A phenylalanine on a helix of the target, a nucleotidyltransferase from Verrucomicrobiota, is the landmark of this site: both chains of the starting antibody Fv close around its ring. More phenylalanines and two methionines extend the hydrophobic surface, with charged residues around the rim. All structures and outcomes here come from computational prediction, and none has been tested in the lab.

Target sequence: MKNKHTILQIIRGIEPEIRDFGVANLWMFGSAARDETIIHDVDFLVEFVDRPSFMAFMNLKFFLEEKIGMPVDLFTKQSCPDRFMRRIKSDLLHVA

Starting Fv: VH: QVQLKESGPGLVQPSQTLSLTCTVSGFSLTSPTVNWVRQATGRGLEWMGGVLTSSFILYNSALKSRLTITRDTSKSQVFLKMHSLQSEDTATYYCARFGYDTKNRLVKIDAWGQGTTVTVSS VL: DIQMTQSPASLSASLGETVTIECRASEDINGELAWYQQKPGKSPQLLIYNANILETGVPSRFSGSGSGTQYSLKINSLQSEDVASYFCQHLGLNQLTFGGGTKLELK

Predicted starting complex, target first:
């Protein structure tokens, strides 16, 4: 299990590779962003520079899991209802 | 070794609900994920839906109103439930894995089950 | 929704020939395409992903090429075990779409 600080350091170290997937912005949210004592997975919200593709989305999800060593839930603004976005708004931490 | 195996009824009646199980071994459902594809006899392949992340399941828009995909990672199982069956739903149903090429950083569908044939007849 | 048009629908060729199967997308899919082989009575198996990358264990006589809306699968030096149906697939964000398939038979 990794904590918030360690996860953020990993993301900082792979930022160029994250951009190679066509990512404009990446936010962390949920238990990892709140730095909870036990973090089983890491939630990210992604915004792509251009229209997202299945390949860009799934490749990024698997890449982040590889680098972090923890399960990753990945969301786009298009895949989330407005109600869900309002719920996570206070947790959003811009990480890339 | 990676394996997927579909199971369920071979014969169902129209208007009933289909329930299929995909049991996997050789990998954990916590990362590689599973999708469903069907093939009517003598016809092409139709993607039905798949688990993309733990919280995100994508469905074929033509089937979305009557299709539910769920999973139980502790049992290494993915489930398909499809309501309001009709004769057009007669097909071989496959589950298949979304795998990842770490070297090229690319997702692929790299393993398929043997398939299970479902016949919808009155 | 993106349409995938595969041609020809069926093909007969002799051992040792080179065959080409085409797949056209209704819009630019940027190489996000896979090819599958399905032998009679068997499940599909991955041949090529990302338009041109050979899956591990696939013979080098298979190759994929193309860009934009036009993609091809080539089989050099056709072997008897290549008798199968072949499918292209676009992996799109909203849905994954297969081509209609090409049935390859020996003359």
């Amino acid at each position: 299990m990794k904590n918030k600080h360690t996860i953020l350091q990993i993301i900082r170290g792979i930022e160029p590779e994250i951009r190679d997937f066509g990512v404009a912005n990446l936010w962390m949210f949920g238990s990892a962003a709140r730095d909870e004592t036990i973090i089983h997975d890491v939630d990210f919200l992604v915004e792509f520079v251009d229209r997202p593709s299945f390949m860009a989305f799934m490749n990024l999800k698997f890449f982040l899991e590889e680098k972090i060593g923890m399960p990753v839930d990945l969301f786009t603004k298009q895949s989330c209802p407005d109600r869900f976005m309002r719920r996570i708004k206070s947790d959003l931490l811009h990480v890339a | 070794q990676v394996q997927l195996k579909e199971s369920g009824p071979g014969l169902v009646q129209p208007s009933q609900t289909l329930s299929l199980t995909c049991t996997v071994s050789g990998f954990s459902l916590t990362s590689p994920t599973v999708n469903w594809v069907r093939q009517a006899t003598g016809r092409g392949l139709e993607w039905m839906g798949g688990v993309l992340t733990s919280s995100f399941i994508l469905y074929n828009s033509a089937l979305k109103s009557r299709l539910t995909i769920t999973r139980d990672t502790s049992k290494s199982q993915v489930f398909l439930k499809m309501h309001s069956l009709q004769s057009e739903d007669t097909a071989t149903y496959y589950c298949a894995r979304f795998g990842y090429d770490t070297k090229n950083r690319l997702v692929k569908i790299d393993a398929w089950g043997q398939g299970t044939t479902v016949t919808v007849s009155s | 929704d993106i349409q995938m048009t595969q041609s020809p629908a069926s093909l007969s060729a002799s051992l040792g020939e080179t065959v080409t199967i085409e797949c056209r997308a209704s819009e630019d899919i940027n190489g996000e395409l896979a090819w599958y082989q399905q032998k009679p009575g068997k499940s599909p198996q991955l041949l090529i992903y990302n338009a041109n990358i050979l899956e591990t264990g696939v013979p080098s006589r298979f190759s994929g090429s193309g860009s934009g809306t036009q993609y091809s699968l080539k089989i050099n030096s056709l072997q008897s075990e290549d008798v199968a149906s072949y499918f292209c697939q676009h992996l799109g964000l909203n849905q994954l779409t297969f081509g209609g398939g090409t049935k390859l038979e020996l003359k």

Numbering runs sequentially along each chain, with no antibody scheme applied. The landmark is target Phe54, surrounded by CDR-H2, CDR-H3 and CDR-L3. CDR-H3 also lies across target Met55, Met58, Phe62 and Phe63, while CDR-H2 reaches the strand carrying target Asp73. Each design makes one edit to the baseline, meaning the best design up to that point, beginning with the starting Fv.

Heavy-chain S54P, in CDR-H2, is predicted to stabilize the complex. The serine hydrogen bonds to target Asp73 through both its side chain and its backbone. Proline can donate neither bond and instead rests its ring against that aspartate, while heavy-chain Phe98 picks up a contact with target Phe62. A plausible reading is that a stiffer loop and a close fit to the strand outweigh the lost bonds. The edit joins the baseline.

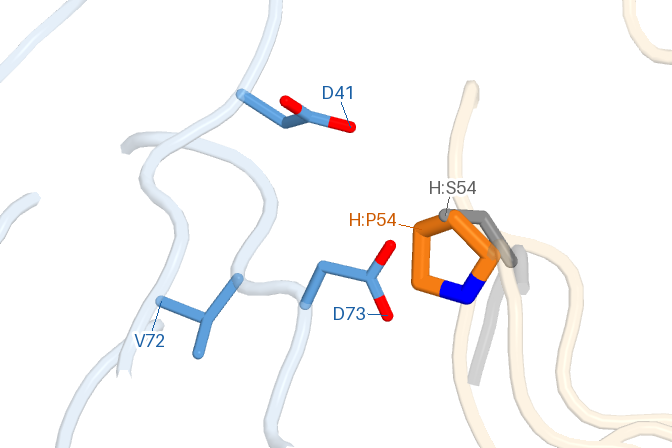
Heavy-chain S54P beside target Asp41, Val72 and Asp73, with the old side chain in gray, the new one in orange and target residues in blue. Each close-up shows one of several predicted models, with close polar atoms joined by dashes; the text goes by what most predictions agree on, which may be fewer bonds.

With heavy-chain Y100M, in CDR-H3, predicted binding is sharply reduced. The tyrosine lies against both Phe62 and Phe63 of the target, whereas methionine keeps only Phe62. The Fv settles in a different position, and heavy-chain Phe98, Thr102 and Arg105 lose their contacts with target Phe62, Glu66 and Glu17, respectively. A flexible hydrophobic chain seems a poor substitute for the flat ring, and the tyrosine stays.

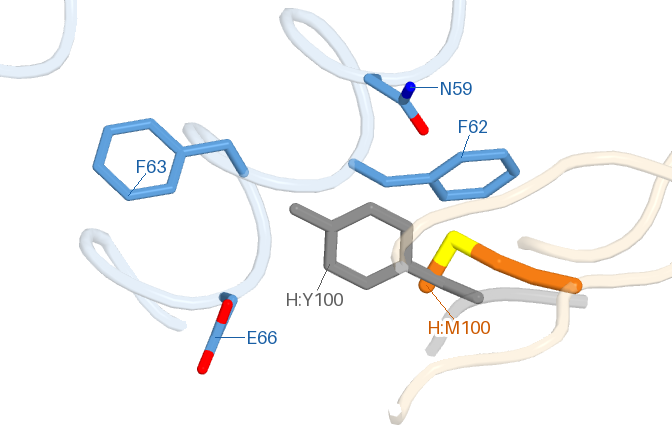
Heavy-chain Y100M with target Asn59, Phe62, Phe63 and Glu66.

Light-chain N50I, in CDR-L2, is predicted to destabilize the complex severely. The asparagine only grazes target Met55, and isoleucine makes a real contact with it, which looks attractive on its own. However, heavy-chain Phe98, Tyr100 and Thr102 lose contacts with target Phe62, Phe63 and Glu66, and heavy-chain Arg105 ends up near the like charge of target Lys67. The branched side chain may gain its local contact at the expense of how CDR-H3 sits. It is not kept.

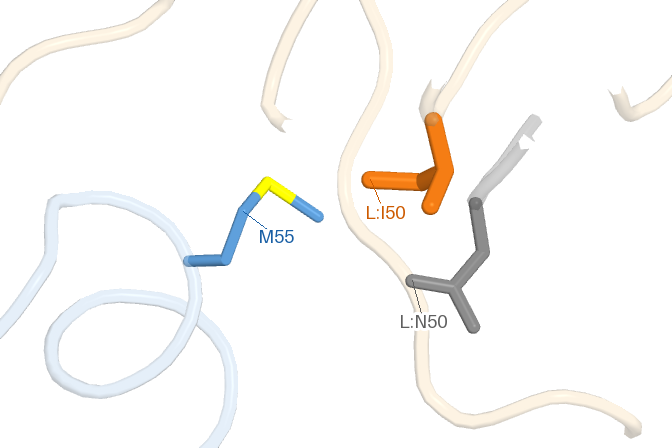
Light-chain N50I next to target Met55.

For heavy-chain L52E, in CDR-H2, the prediction is a large loss of binding. The leucine sits against target Phe54 and Met58, and glutamate finds no lasting partner there. The binder moves, and neighboring heavy-chain Thr53 loses its contacts with target Phe57 and Lys61 and its hydrogen bond to target Asp73. Burying a carboxylate against hydrophobic side chains is costly, which likely explains the retreat. Leucine remains.

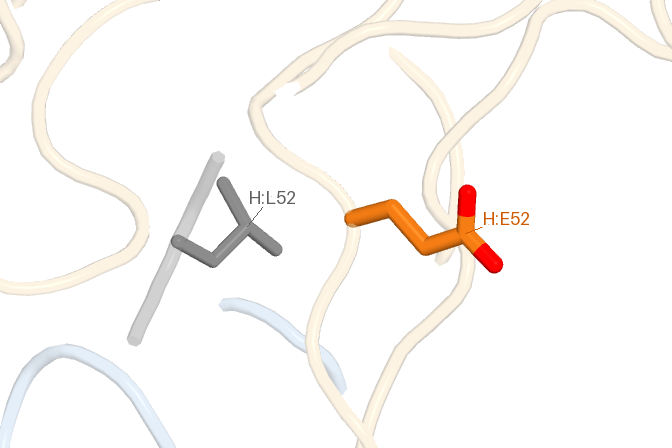
Heavy-chain L52E, with the old binder superimposed on the new pose and no target residue near enough to draw.

Light-chain G92I, in CDR-L3, reduces predicted binding. Glycine and isoleucine each just brush target Phe54, so the added bulk buys no new contact, and the contacts do not explain the loss. Glycine may permit a backbone shape that a larger residue strains. The baseline is unchanged.

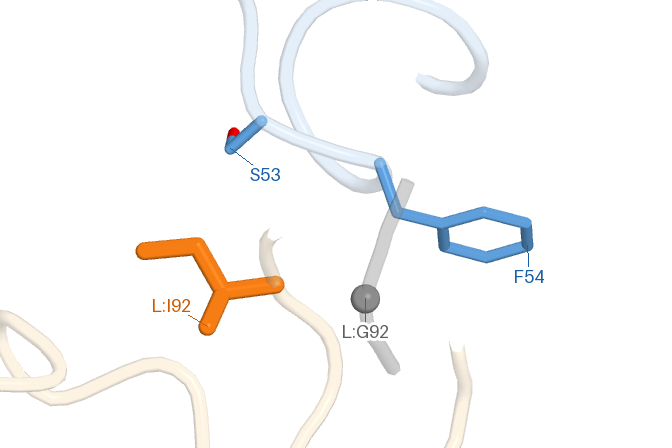
Light-chain G92I near target Ser53 and Phe54.

Heavy-chain Y100V is predicted to destabilize the complex strongly. Valine holds on to target Phe62 but no longer reaches Phe63, and heavy-chain Phe98, Thr102 and Arg105 lose the same contacts as with methionine. Heavy-chain Thr53 gains a hydrogen bond to the backbone of target Leu74, and heavy-chain Val107 meets target Phe54, but these gains evidently do not compensate. The edit is dropped.

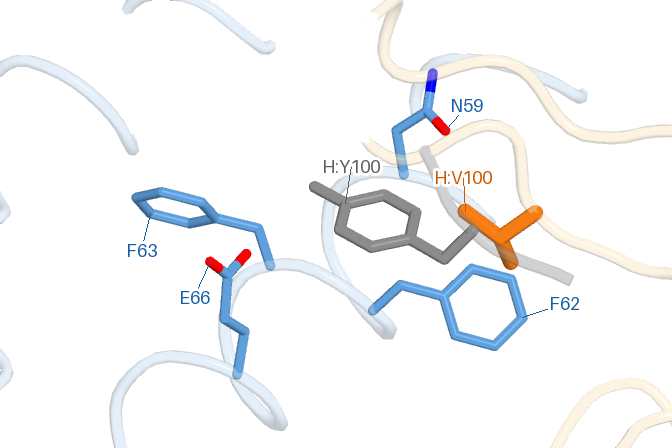
Heavy-chain Y100V among target Asn59, Phe62, Phe63 and Glu66.

Predicted binding is greatly reduced with heavy-chain Y100F. Only the hydroxyl is removed, yet the ring now touches target Asn59 and Phe62 in place of Phe62 and Phe63, and heavy-chain Arg105 comes away from target Glu17 and Phe21. So an aromatic ring alone is not enough. The hydroxyl may set the ring's position or extend its reach, although no hydrogen bond from it to the target is seen. Tyrosine is retained.

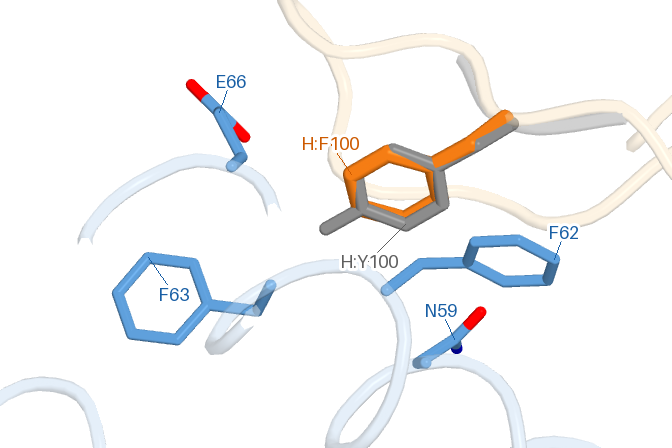
Heavy-chain Y100F alongside target Asn59, Phe62, Phe63 and Glu66.

Heavy-chain Y100S lowers predicted binding by a wide margin. Serine offers a hydroxyl without the ring, and it touches target Phe62 but not Phe63. A new backbone hydrogen bond from heavy-chain Leu106 to target Asn59 does not rescue it, and the edit is discarded. Methionine, valine, phenylalanine and serine all lose the Phe63 contact and also separate heavy-chain Arg105 from target Glu17, which suggests that the whole tyrosine is needed to position this stretch of CDR-H3.

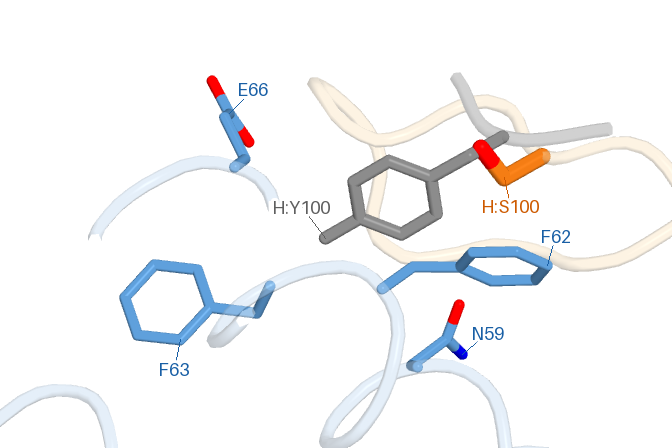
Heavy-chain Y100S shown with target Asn59, Phe62, Phe63 and Glu66.

With heavy-chain R105K, in CDR-H3, predicted binding is improved. The arginine lies against target Glu17, Phe21 and Phe63 without forming a salt bridge. Lysine keeps both aromatic contacts and does form a salt bridge with Glu17. The charge is the same, so the gain probably comes from geometry: the slimmer chain can run along the rings and still place its amine by the carboxylate. The baseline now carries heavy-chain S54P and R105K.

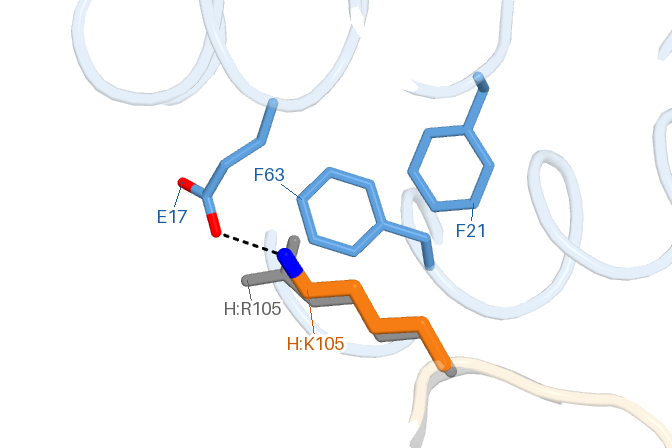
Heavy-chain R105K with target Glu17, Phe21 and Phe63.

Heavy-chain F56Y, in CDR-H2, leaves predicted binding essentially unchanged. Either ring rests on target Phe57, and the added hydroxyl finds no partner on the target. It appears to be tolerated without contributing, so the baseline keeps phenylalanine.

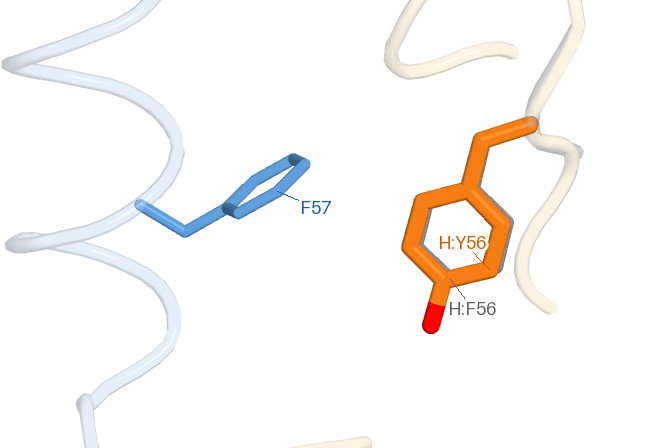
Heavy-chain F56Y against target Phe57.

Heavy-chain L106G, in CDR-H3, is predicted to weaken the complex drastically. Leucine has only a glancing contact with target Asn59, as does glycine. The losses are elsewhere: heavy-chain Lys105 gives up its salt bridge to target Glu17 and its contact with Phe63, and heavy-chain Pro54 leaves target Val72. Glycine probably loosens the loop that aims the lysine, so a residue can matter while hardly meeting the target. Leucine stays.

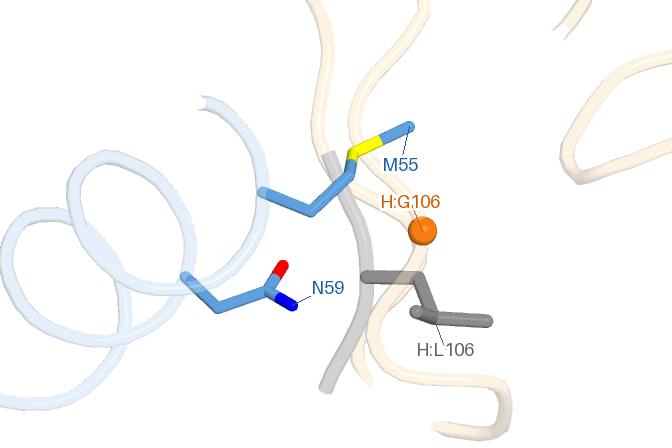
Heavy-chain L106G near target Met55 and Asn59.

Heavy-chain F98Y, also in CDR-H3, is predicted to destabilize the complex. The phenylalanine touches target Phe54, Met58 and Phe62, while tyrosine keeps the two rings but loses the methionine. Heavy-chain Ser31 gains a hydrogen bond to target Lys61, and heavy-chain Pro54 loses target Val72. The hydroxyl likely fits poorly in such hydrophobic surroundings, and the edit is left out.

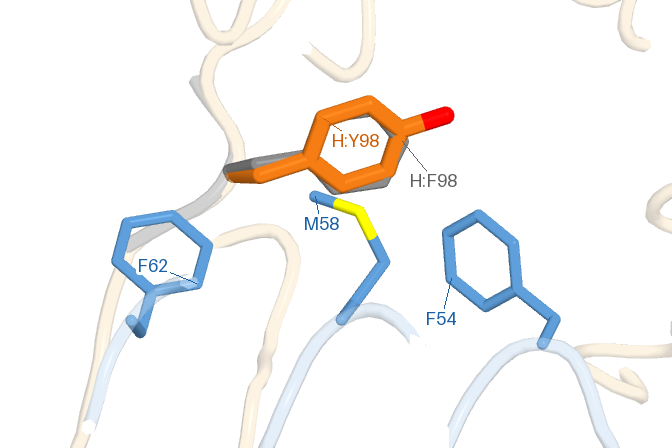
Heavy-chain F98Y amid target Phe54, Met58 and Phe62.

Predicted binding falls with light-chain G92E. Like the glycine, glutamate only skims target Phe54, and its charge finds no partner. Meanwhile light-chain Leu91 loses target Met55 and light-chain Leu96 loses target Phe54, so the edit seems to unsettle the CDR-L3 leucines around it. It is not carried forward.

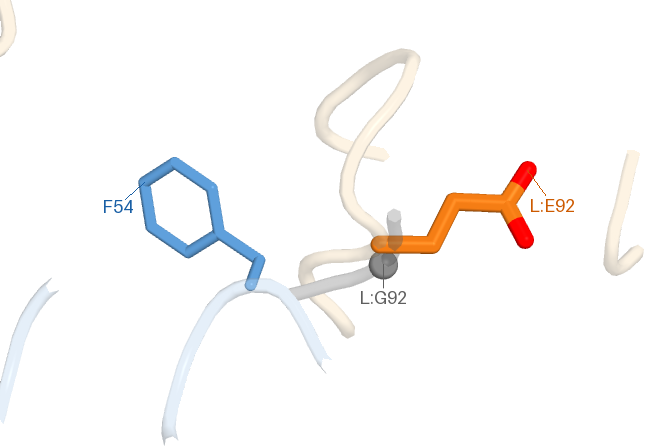
Light-chain G92E beside target Phe54.

Light-chain G92D also reduces predicted binding. Aspartate is no more engaged with target Phe54 than glycine is. Light-chain Leu93 gains a contact with that ring, while heavy-chain Pro54 loses target Val72. Since a hydrophobic residue and both acids fare worse here, charge cannot be the whole explanation, and a need for glycine's small size or backbone freedom fits better. The glycine remains.

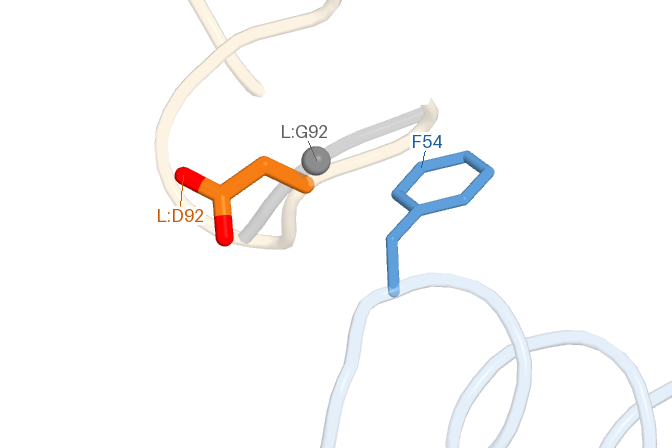
Light-chain G92D beside target Phe54.

For heavy-chain P32Y, in CDR-H1, predicted binding drops steeply. Neither residue makes a persistent contact with the target. Elsewhere, heavy-chain Pro54 and Thr102 lose target Val72 and Glu66, while heavy-chain Val107 and light-chain Leu93 gain target Phe54 and heavy-chain Lys105 gains a backbone hydrogen bond to target Asn59. These mixed changes do not account for so large a loss, though the proline may help shape the heavy-chain loops. The baseline keeps it.

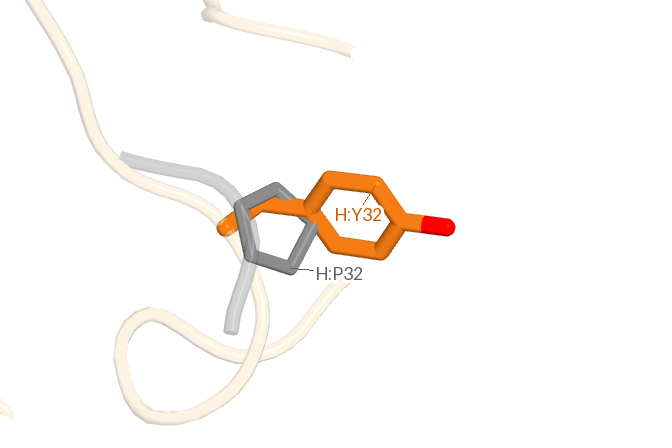
Heavy-chain P32Y, with the old binder overlaid on the new pose and no target residue within drawing range.

Heavy-chain S31L, in CDR-H1, makes no appreciable difference to predicted binding. In this baseline the serine is only marginally in touch with target Lys61 and Glu65, and leucine holds no contact at all. These rim contacts seem to contribute little. With nothing gained, serine stays.

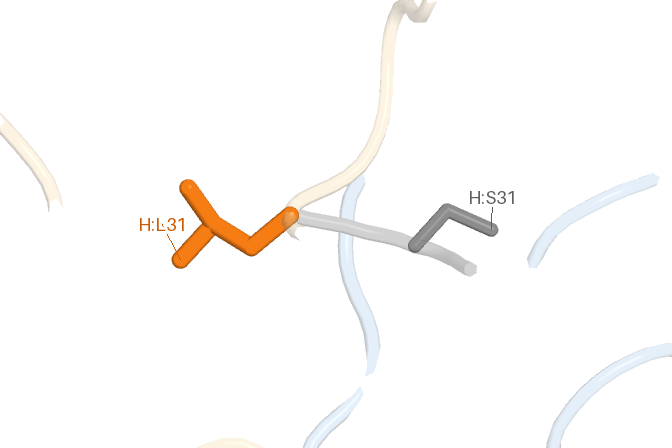
Heavy-chain S31L, with the old binder superimposed on the new pose and no target residue close enough to show.

Light-chain N94P, in CDR-L3, is predicted to stabilize the complex. Neither asparagine nor proline keeps a contact with the target, and the only other change is that light-chain Leu91 loses target Phe54, so the contacts do not explain the gain. Proline restricts the backbone and may hold the loop in a suitable shape. It enters the baseline alongside heavy-chain S54P and R105K.

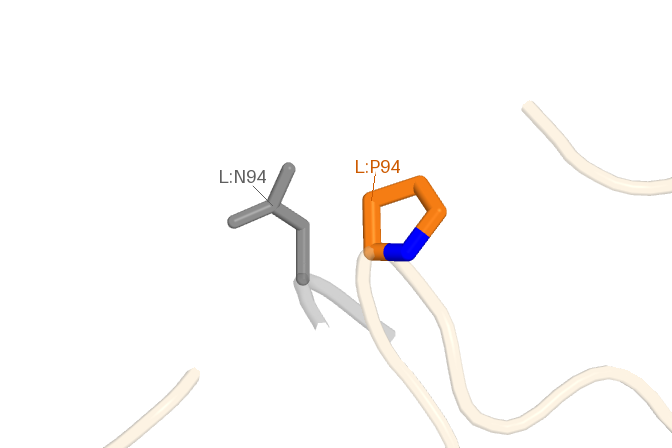
Light-chain N94P, with no target residue near enough to draw.

With heavy-chain L58T, on the CDR-H2 side, predicted binding is about the same. The leucine touches target Phe54 and the shorter threonine does not, but light-chain Leu91 regains its contact with that ring. One contact may simply be standing in for the other. The edit is not adopted.

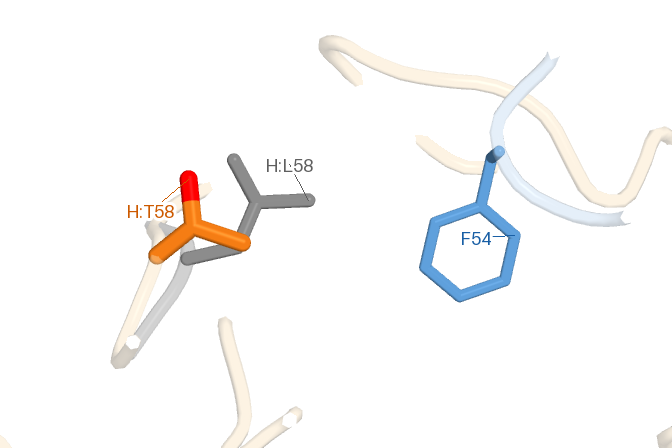
Heavy-chain L58T next to target Phe54.

The best design overall combines heavy-chain S54P and R105K with light-chain N94P. Its predicted binding is far better than that of the starting Fv, and its interface is modelled with confidence.

Final Fv: VH: QVQLKESGPGLVQPSQTLSLTCTVSGFSLTSPTVNWVRQATGRGLEWMGGVLTPSFILYNSALKSRLTITRDTSKSQVFLKMHSLQSEDTATYYCARFGYDTKNKLVKIDAWGQGTTVTVSS VL: DIQMTQSPASLSASLGETVTIECRASEDINGELAWYQQKPGKSPQLLIYNANILETGVPSRFSGSGSGTQYSLKINSLQSEDVASYFCQHLGLPQLTFGGGTKLELK

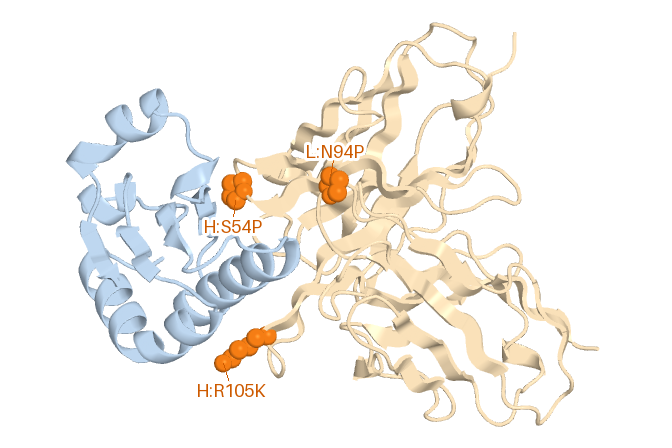
The whole final complex, with the target in pale blue, the binder in pale orange and the side chains that differ from the start as orange spheres.

For this target, the predictions favor hydrophobic cover over the helical face around its Phe54, Met55, Met58 and Phe62. Heavy-chain Leu52 and Phe98 are preferred over the more polar replacements tried, and heavy-chain Val107 and light-chain Leu91, Leu93 and Leu96 complete that cover, though they are not varied here. Heavy-chain position 100 calls for tyrosine, spanning target Phe62 and Phe63, and heavy-chain position 105 does better with a lysine that lies along target Phe21 and Phe63 and pairs with Glu17. At the target's strand, the favored arrangement is heavy-chain Pro54 against Val72 and Asp73, with heavy-chain Thr53 and Ser55 hydrogen bonding to the aspartate.

The predictions also favor residues that probably shape the loops: heavy-chain Pro32 and Leu106, and light-chain Gly92 and Pro94. Heavy-chain positions 31, 56 and 58 tolerate the replacements tried. What they disfavor is a charge or an extra hydroxyl in the hydrophobic center, a glycine beside heavy-chain Lys105, and a local hydrophobic gain, as at light-chain position 50, that costs CDR-H3 its contacts with target Phe62 and Phe63.